Substitutions in an antibody Fv against a RelE/ParE family toxin

The binder covers a patch of helices and neighbouring strands on a bacterial type II toxin-antitoxin system RelE/ParE family toxin. The patch mixes acidic side chains, several arginines and exposed hydrophobic residues. All structures and binding effects here are computed, not measured.

Target sequence: MPYEIILAPEAVEDLRGLRADVRQKVREAIETFLKYEPTKVSKSRIKRLRGMSRPQYRLRVDEIRVFYDVTDETVEILAIVPKLEAETWLAQEGEPDEGSSPSGNSERSI

Starting Fv: VH: EVQLVESGGGLVQPGGSLRLSCAASGFNFSYNYMNWVRQAPGKGLEWVGFIGIKLYSDTTEYSTSVKGRFTISRDNSKNTLYLQMNSLRAEDTAVYYCARDDPLIDTIFWGQGTLVTVSS VL: DIQMTQSPSSLSASVGDRVTITCRASSSVLPRHWYQQKPGKAPKLLIYDTSLLQSGVPSRFSGSGSGTDYTLTISSLQPEDFATYYCQQDVKGRLTFGQGTKLEIK

The predicted pose of the binder on its target:
């Protein structure tokens, strides 16, 4: 039961802007890790992002971070950014949970 | 298997209107950007326009040669893409292809085309 | 619309020849794709993402390039390779095609 992979317009441009060898690694990682088990959190690959309604998850591909949401049977890829730009992207484009404070008590949401 | 089947082509007079359809199957139509591309007899390929997906408000874009005269729409319940062509000119004579864009691998799947002839 | 220029516009060659077709675009980093089209048929994808061979395409076809200049090479022409070839790129959803290169038998 594979998920449908949808790239947001900005994610399409992110992918096109990568160096060819990096782009191919990102494609392979999306196929390998997001097509069937996009919510399977792992030590090094997939992380659930606490306190965020959008994006919900992050996939790591070497020095690239893939931010995405999972709904029904779809994976919506929102951004594909270098690790060094990931926190800036989240600060500018991320949507925190409604009513939540970013200052939080370090309390984990599970 | 993926299939795109265009229909609705034919002979029309300058200034007239025509609506093309593209029936899609073998993939999830509602999650795919769709394009129209045309080719005048003996000439090269020319992009006409695209329509995005409902998640992103079905955004459309058009080449300058057709903007204001052509309208792309889609009906996801019928897996059908449309091209409404108004104010047709002789230079619109072409085979019109519908095309599925796969943004992950950045490739295009083409239909077979339908011929539109604009002639008095 | 974005301009892409193919060179040459037409070419005569013999079976067994090595042929190179060049595609130059104003944008320097975007991937290039190559299509083959025979009369009365829809275009057929040969090479995508600059150098990746589409499934079922013979290995005599190859693509390379970087920056603004990209090439399609046919290492040893076969009779079925006489066709028109187009390069293509996608710029923010807008599909841009080269003007085409017609490859004819000498």
């Amino acid at each position: 039961m594979p998920y449908e992979i949808i790239l947001a317009p900005e994610a399409v441009e992110d992918l096109r802007g990568l160096r060819a060898d990096v782009r191919q690694k990102v494609r392979e990682a999306i196929e390998t890790f997001l097509k069937y088990e996009p919510t399977k959190v792992s030590k090094s690959r997939i992380k659930r992002l606490r306190g965020m309604s959008r994006p919900q998850y992050r996939l790591r591909v070497d020095e690239i971070r893939v931010f995405y949401d999972v709904t029904d049977e779809t994976v919506e890829i929102l951004a594909i950014v270098p690790k060094l730009e990931a926190e800036t992207w989240l600060a500018q484009e991320g949507e925190p949970d409604e009513g939540s404070s970013p200052s939080g008590n370090s309390e984990r949401s599970i | 298997e993926v299939q795109l089947v265009e229909s609705g082509g034919g002979l029309v007079q300058p200034g007239g209107s025509l609506r093309l359809s593209c029936a899609a199957s073998g993939f999830n139509f509602s999650y795919n950007y769709m394009n129209w591309v045309r080719q005048a007899p003996g000439k090269g390929l020319e992009w006409v326009g695209f329509i995005g997906i409902k998640l992103y408000s079905d955004t459309t874009e058009y080449s300058t040669s057709v903007k204001g005269r052509f309208t792309i729409s889609r009906d996801n319940s019928k897996n059908t893409l449309y091209l409404q062509m108004n104010s047709l000119r002789a230079e619109d004579t072409a085979v019109y292809y519908c095309a599925r864009d796969d943004p992950l691998i950045d490739t295009i799947f083409w239909g077979q085309g339908t011929l539109v002839t604009v002639s008095s | 619309d974005i301009q892409m220029t193919q060179s040459p516009s037409s070419l005569s060659a013999s079976v067994g020849d090595r042929v190179t077709i060049t595609c130059r675009a104003s944008s320097s980093v975007l991937p290039r794709h190559w299509y083959q089209q025979k009369p009365g048929k829809a275009p057929k994808l040969l090479i995508y993402d600059t150098s990746l061979l589409q499934s079922g395409v013979p290995s005599r076809f190859s693509g390379s390039g970087s920056g603004t200049d990209y090439t399609l090479t046919i290492s040893s022409l076969q009779p079925e390779d006489f066709a028109t070839y187009y390069c293509q790129q996608d710029v923010k959803g807008r599909l841009t095609f080269g003007q085409g290169t017609k490859l004819e038998i000498k």

Numbering is sequential along each chain and follows no antibody scheme. At the start, heavy-chain CDR-H1 and CDR-H2 lie over the strands, around target Glu4, Ile6 and Glu76. CDR-H3 and the light chain face the helices, around target Val12, Arg16, Arg23 and Arg27. Each round modifies the best design so far, initially the starting Fv.

1. The heavy-chain N28D + L55Y substitutions are predicted to reduce affinity for the target. In CDR-H1, Asn28 only grazes target Glu4, and Asp28 brings a like charge close to it. In CDR-H2, Tyr55 keeps leucine's packing on target Glu76, adds a hydrogen bond to it and reaches Ile6. Meanwhile heavy-chain Asp106 switches its salt bridge from target Arg16 to Arg27. Either substitution could be responsible, and both are dropped.

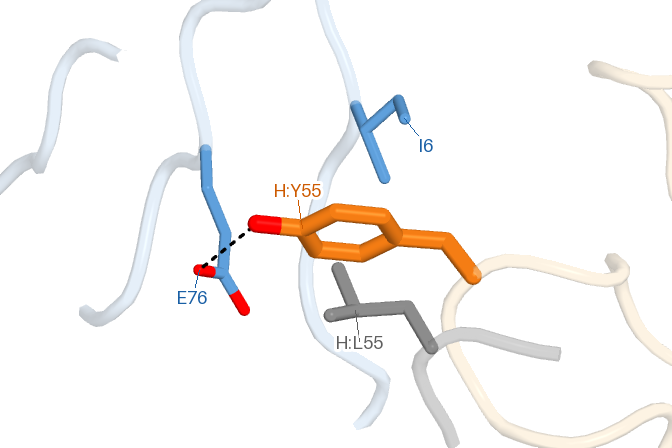
Heavy-chain L55Y beside target Ile6 and Glu76, with the old side chain gray, the new one orange and target residues blue. Dashes in these pictures mark polar contacts in a single prediction; the description keeps to bonds found in a majority of the models.

2. Carrying heavy-chain Y56L + light-chain L52E, the binder is expected to attach far less firmly. Heavy-chain Tyr56 packs on target Ala8 and Pro9 and hydrogen-bonds to Glu76 and the Ala8 backbone; leucine has neither its ring nor its hydroxyl. Light-chain Leu52 in CDR-L2 only skims target Gln24 and Arg27. The variant has no reliable pose, so its contacts are unknown, and it is discarded.

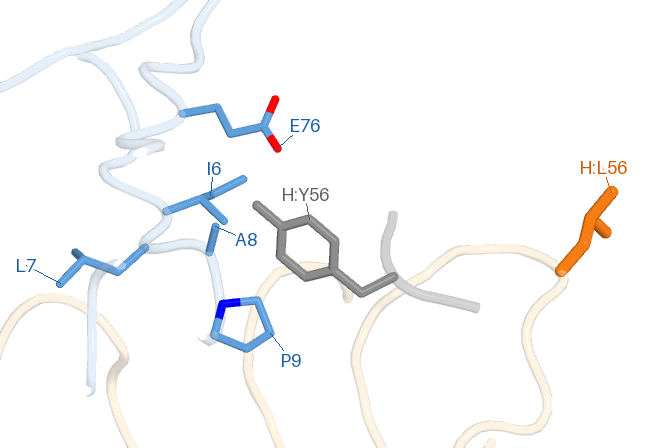
Heavy-chain Y56L laid onto the earlier design's pose, near target Ala8, Pro9 and Glu76.

3. With heavy-chain Y56F + P103A in place, the binder is predicted to underperform the best design so far. Phe56 packs along target Ile6 to Pro9 and on Glu76, but cannot make tyrosine's hydrogen bonds. In CDR-H3, Ala103 touches target Val12 as proline does. The missing hydroxyl is a plausible cost, though it is not tested alone. Neither substitution is kept.

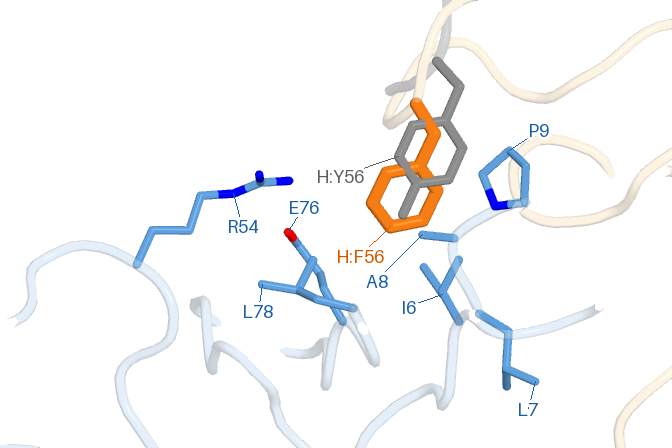
Heavy-chain Y56F with target Ile6, Leu7, Ala8, Pro9 and Glu76.

4. Predicted binding for heavy-chain N32W + Y56L is much worse than that of the best design so far. Asn32 in CDR-H1 has only a marginal contact with target Glu4, and Leu56 again removes the ring and hydroxyl. No dependable pose emerges, and the pair is dropped. Two large losses now share Y56L, which suggests that Tyr56 is an anchor.

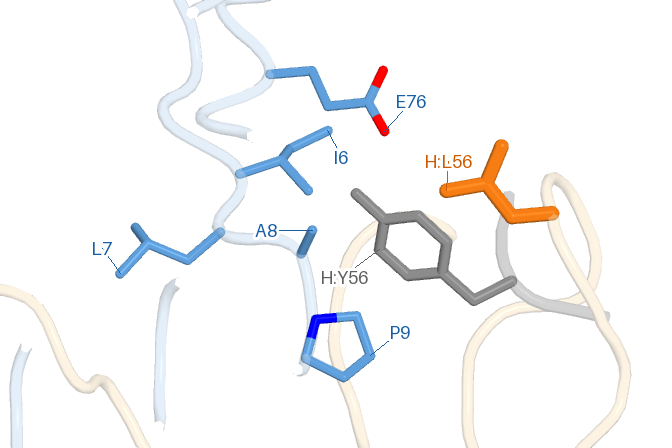
Heavy-chain Y56L placed on the earlier design's pose, alongside target Ala8, Pro9 and Glu76.

5. The modelled interaction between the target and the heavy-chain P103T + light-chain G93Q variant benefits. Thr103 retains the packing on target Val12, while Gln93 in CDR-L3 brushes target Pro9 and Glu13 as well as Arg16. Elsewhere, heavy-chain Tyr33 gains a hydrogen bond to the target Leu7 backbone, and heavy-chain Asp106 packs on Arg16. Replacing proline and glycine changes backbone freedom, so the loops may settle better. Both substitutions are carried forward.

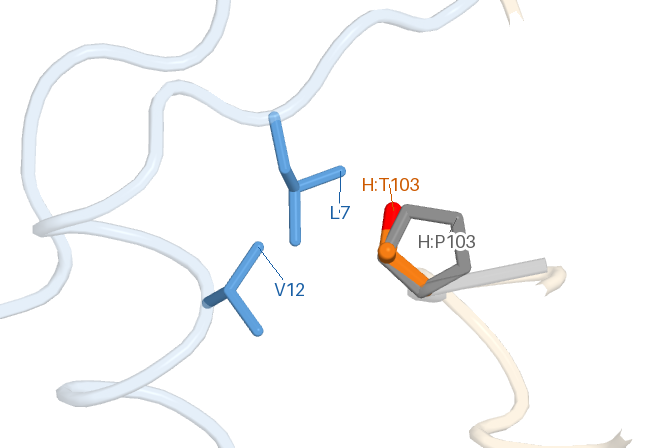
Heavy-chain P103T next to target Leu7 and Val12.

6. Introduced into the binder, heavy-chain L55Y + L104I give a predicted affinity that is severely compromised. Tyr55 again hydrogen-bonds to target Glu76. Ile104 in CDR-H3 preserves leucine's contacts with target Arg27 and adds Ile5 and Leu7, but heavy-chain Tyr33 loses its bond to Leu7. Isoleucine branches closer to the backbone and may seat the loop differently, although the contacts hardly explain so large a drop. Neither is retained.

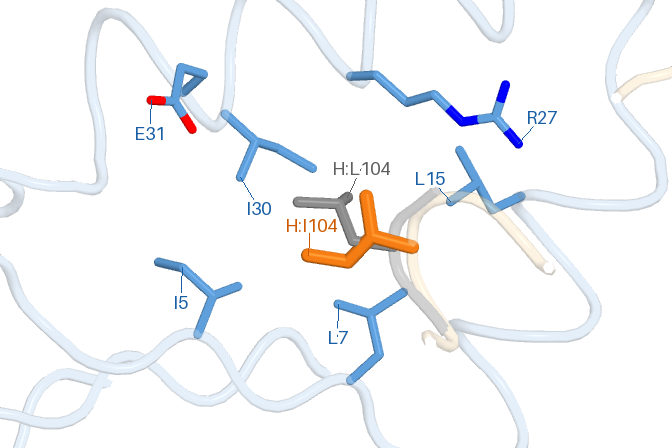
Heavy-chain L104I among target Ile5, Leu7, Arg27 and Ile30.

7. The heavy-chain N28T + G52S substitutions are predicted to enhance affinity. Thr28 turns a glancing contact with target Glu4 into a hydrogen bond, a natural pairing of hydroxyl and carboxylate. Position 52 in CDR-H2 has no steady target contact as glycine or serine, but nearby heavy-chain Tyr56 gains packing on target Ile6. The new bond or a reshaped loop could account for the gain, and the pair joins the best design so far.

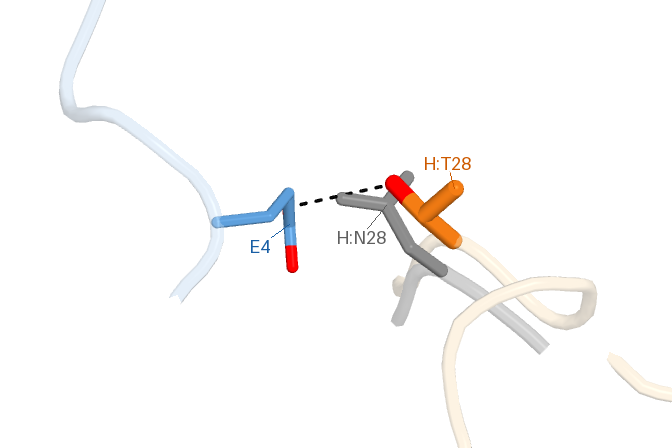
Heavy-chain N28T facing target Glu4.

8. Carrying heavy-chain Y33L + light-chain L30Q, the binder is expected to hold the target much less firmly. Leu33 in CDR-H1 gives up tyrosine's hydrogen bond to the target Leu7 backbone and finds no steady contact in return. In CDR-L1, Gln30 packs on target Arg16 as leucine does. The vacated aromatic position looks the likelier cause, and both substitutions are discarded.

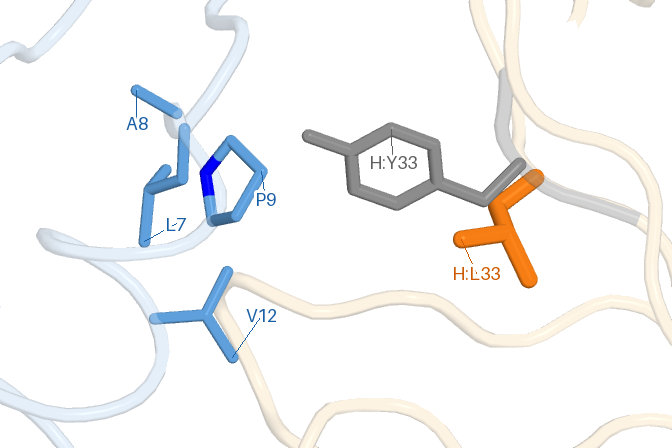
Heavy-chain Y33L near target Leu7, Pro9 and Val12.

9. With heavy-chain Y33W + light-chain D90S in place, the binder roughly matches the best design so far in predicted affinity. Trp33 also loses the bond to target Leu7, but packs on Pro9, so an aromatic ring may matter more here than that bond. Ser90 in CDR-L3 gives up aspartate's salt bridge and packing with target Arg16, which heavy-chain Asp106 still engages. The pair is not adopted.

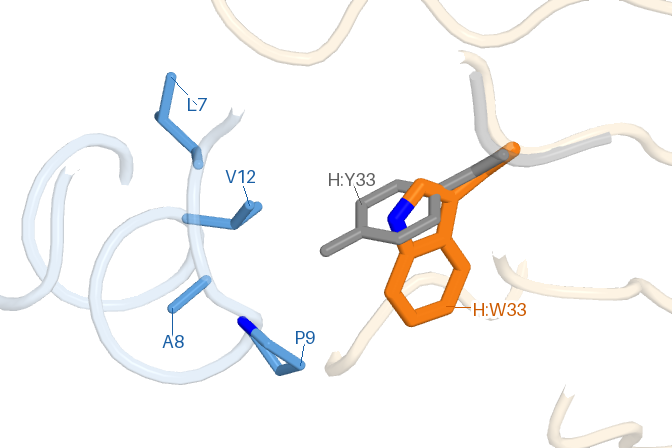
Heavy-chain Y33W beside target Leu7, Ala8 and Pro9.

10. Computed binding for heavy-chain L104T + light-chain L52W falls far below that of the best design so far. Leu104 packs on target Arg27, Ile30 and Glu31, with a backbone hydrogen bond to Arg27. The shorter, more polar Thr104 loses all of this and touches only target Ile5. Light-chain Trp52 simply keeps the packing on target Gln24. This points to leucine's fit against the helix as important, and neither substitution is kept.

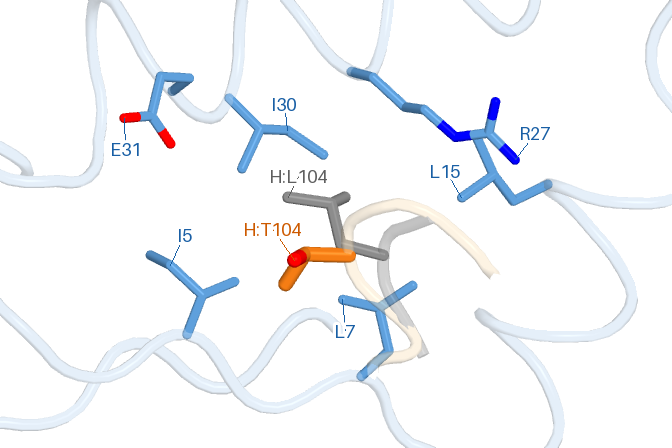
Heavy-chain L104T with target Ile5, Arg27, Ile30 and Glu31.

11. The predicted interaction between the target and the heavy-chain T103V + I105V variant suffers. Val103 still packs on target Val12, and CDR-H3 position 105 stays at the fringe of target Arg27. Heavy-chain Leu104, between them, loses its packing on target Glu31. These small shifts do not clearly explain the result, and the pair is dropped.

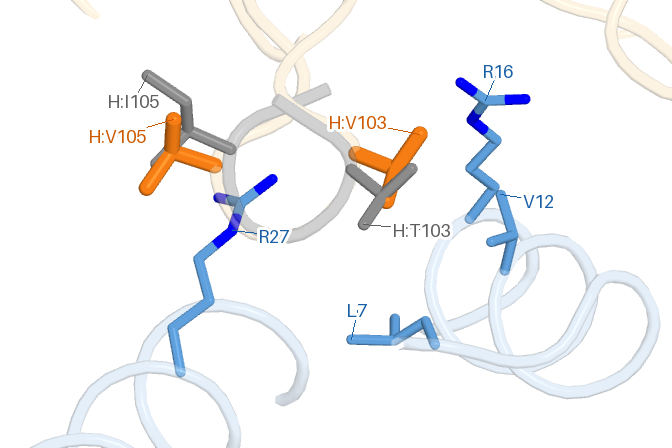
Heavy-chain T103V + I105V near target Val12 and Arg27.

12. Introduced into the binder, heavy-chain I105Y + light-chain D90S give an improved predicted affinity. Where isoleucine only grazes target Arg27, Tyr105 packs on it, bonds to it through the backbone and hydrogen-bonds to target Glu31. Ser90 again forfeits the salt bridge to target Arg16, while light-chain Lys92 gains a backbone bond to that arginine. Tyrosine's reach and hydroxyl may help, but its share is not isolated. Both substitutions are carried forward.

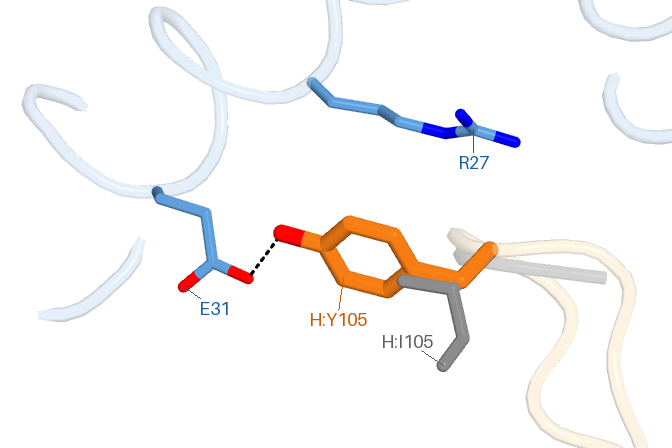
Heavy-chain I105Y alongside target Arg27 and Glu31.

13. The light-chain S90H + K92L substitutions are predicted to be about neutral for affinity. His90 packs on and hydrogen-bonds to target Arg16, which serine scarcely reaches. Leu92 loses a backbone bond to target Glu13 but keeps the packing there and the backbone bond to Arg16. Lysine's charge therefore seems dispensable, unless the two effects cancel. The best design so far is unchanged.

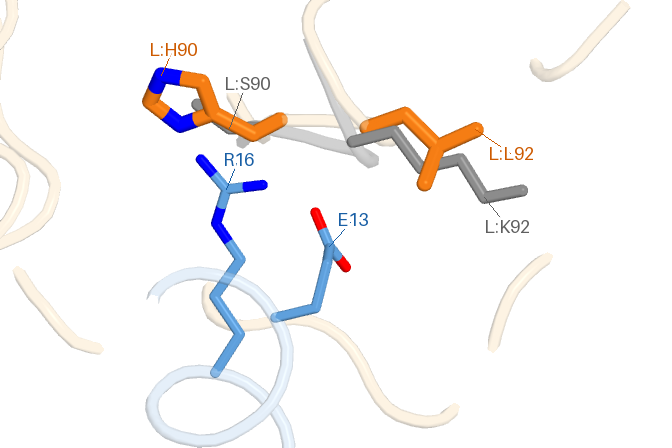
Light-chain S90H + K92L facing target Glu13 and Arg16.

14. Carrying heavy-chain T103Y + L104G, the binder is expected to attach far more weakly. Tyr103 loses the packing on target Val12 and only brushes Leu7. Gly104 keeps the backbone bond to target Arg27 but has no side chain to pack on Arg27, Ile30 or Glu31. Heavy-chain Tyr105 also loses its backbone bond. The CDR-H3 tip probably needs its close hydrophobic fit, and the pair is discarded.

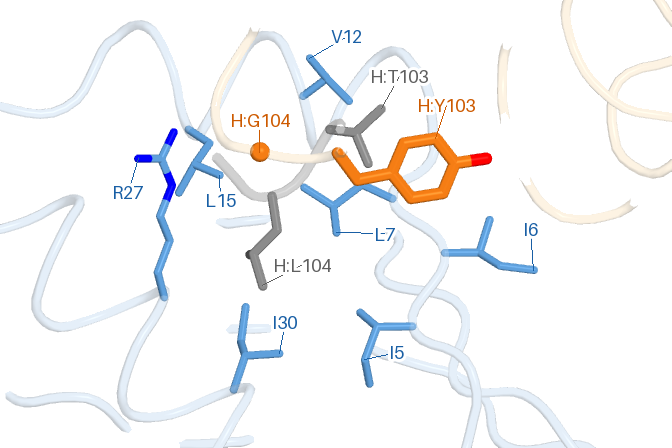
Heavy-chain T103Y + L104G among target Leu7, Val12, Arg27 and Ile30.

15. With heavy-chain Y105S + light-chain K92S in place, the binder is predicted to be about level with the best design so far. Ser105 loses tyrosine's bonds and packing on target Arg27 and Glu31. Ser92 leaves target Glu13 but retains the backbone bond to Arg16. Heavy-chain Thr103 and Leu104 gain packing on target Leu7, which may compensate. Tyr105 thus appears replaceable, though neither substitution is adopted.

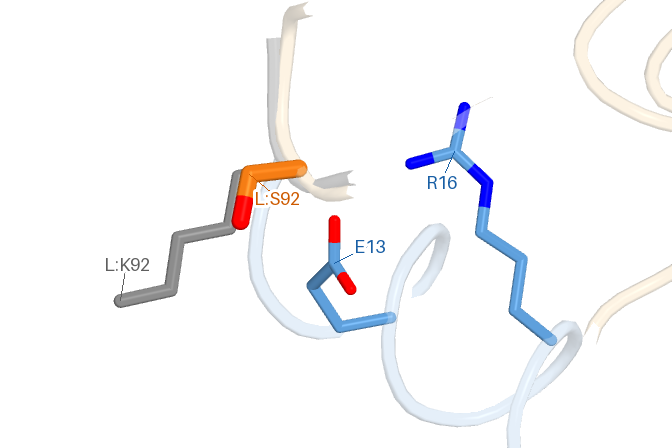
Light-chain K92S beside target Glu13 and Arg16.

16. Modelled binding for heavy-chain T103A + Y105K is about equal to that of the best design so far. Ala103 packs on target Leu7 instead of Val12, and heavy-chain Leu104 also reaches Leu7. Lys105 makes only slight contact with target Arg27 and loses the bond to Glu31. Again, packing on Leu7 may offset the loss of tyrosine. The pair is not carried forward.

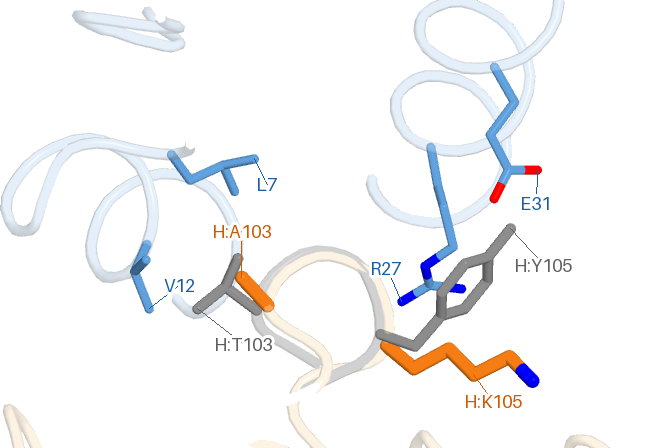
Heavy-chain T103A + Y105K with target Leu7, Val12, Arg27 and Glu31.

17. The computed interaction between the target and the heavy-chain Y33W + D106W variant is essentially unaffected. Trp33 once more trades the target Leu7 bond for packing on Pro9. In CDR-H3, Trp106 exchanges aspartate's salt bridge with target Arg16 for packing across Leu15, Arg16 and Arg23. Aromatic rings pair well with arginine, so this may make up for the lost charge. Neither substitution is kept.

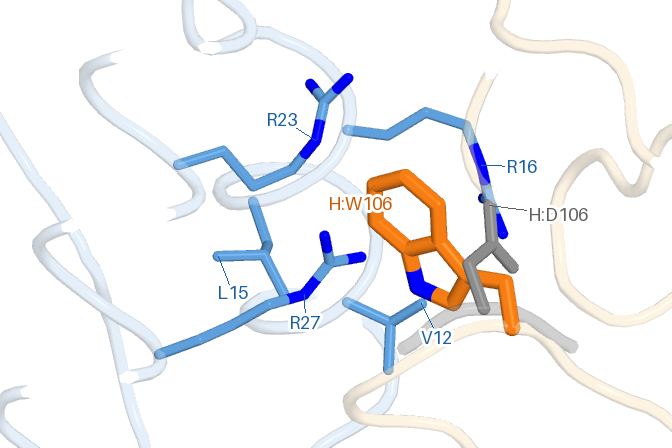
Heavy-chain D106W near target Leu15, Arg16 and Arg23.

18. Introduced into the binder, heavy-chain T28E + Y31T leave predicted affinity about the same. Glu28 packs on target Glu4 without threonine's hydrogen bond. Thr31 in CDR-H1 takes up a bond to Glu4 and stays on target Ile6, but loses tyrosine's contacts with Glu73 and Thr74. This edge seems adaptable, and an acid at position 28 is tolerated in this pairing. The pair is not adopted.

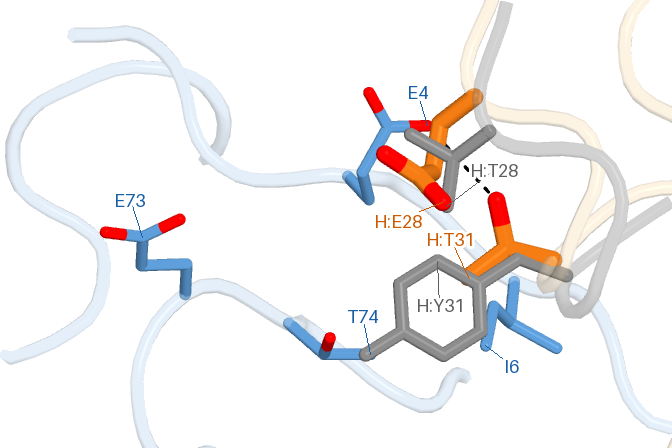
Heavy-chain T28E + Y31T beside target Glu4, Ile6, Glu73 and Thr74.

The best design overall comes from round 12 and carries heavy-chain N28T + G52S + P103T + I105Y and light-chain D90S + G93Q. It is predicted to bind far better than the starting Fv, with a confidently modelled interface.

Final Fv: VH: EVQLVESGGGLVQPGGSLRLSCAASGFTFSYNYMNWVRQAPGKGLEWVGFISIKLYSDTTEYSTSVKGRFTISRDNSKNTLYLQMNSLRAEDTAVYYCARDDTLYDTIFWGQGTLVTVSS VL: DIQMTQSPSSLSASVGDRVTITCRASSSVLPRHWYQQKPGKAPKLLIYDTSLLQSGVPSRFSGSGSGTDYTLTISSLQPEDFATYYCQQSVKQRLTFGQGTKLEIK

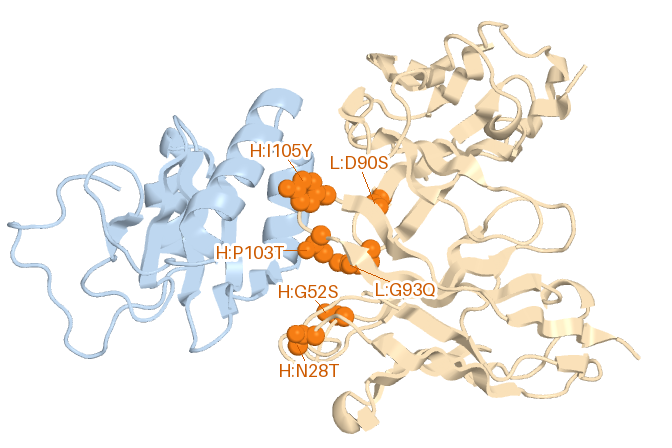
The final complex, with the target pale blue, the binder pale orange and side chains that differ from the start as orange spheres.

The predictions favor three heavy-chain anchors, each inferred from paired substitutions. These are Tyr56 over target Ala8, Pro9 and Glu76; an aromatic residue at 33 by target Leu7 and Pro9; and Leu104 against target Arg27, Ile30 and Glu31. They also favor a compact residue such as threonine at heavy-chain 103, near target Val12, and a hydroxyl at heavy-chain 28 or 31 for target Glu4.

Light-chain Asp49 pairs with target Arg23 and Arg27 in the final model but is never varied. Target Arg16 appears to accept either aspartate or tryptophan at heavy-chain 106, and to need no acid at light-chain 90. Heavy-chain 105 and light-chain 92 tolerate several side chains.

The predictions argue against leucine at heavy-chain 33 or 56, removing the Tyr56 hydroxyl, and replacing heavy-chain Leu104 with isoleucine, threonine or glycine. Tyrosine at heavy-chain 55 is also suspect, since both variants carrying it lose predicted affinity despite its added hydrogen bond.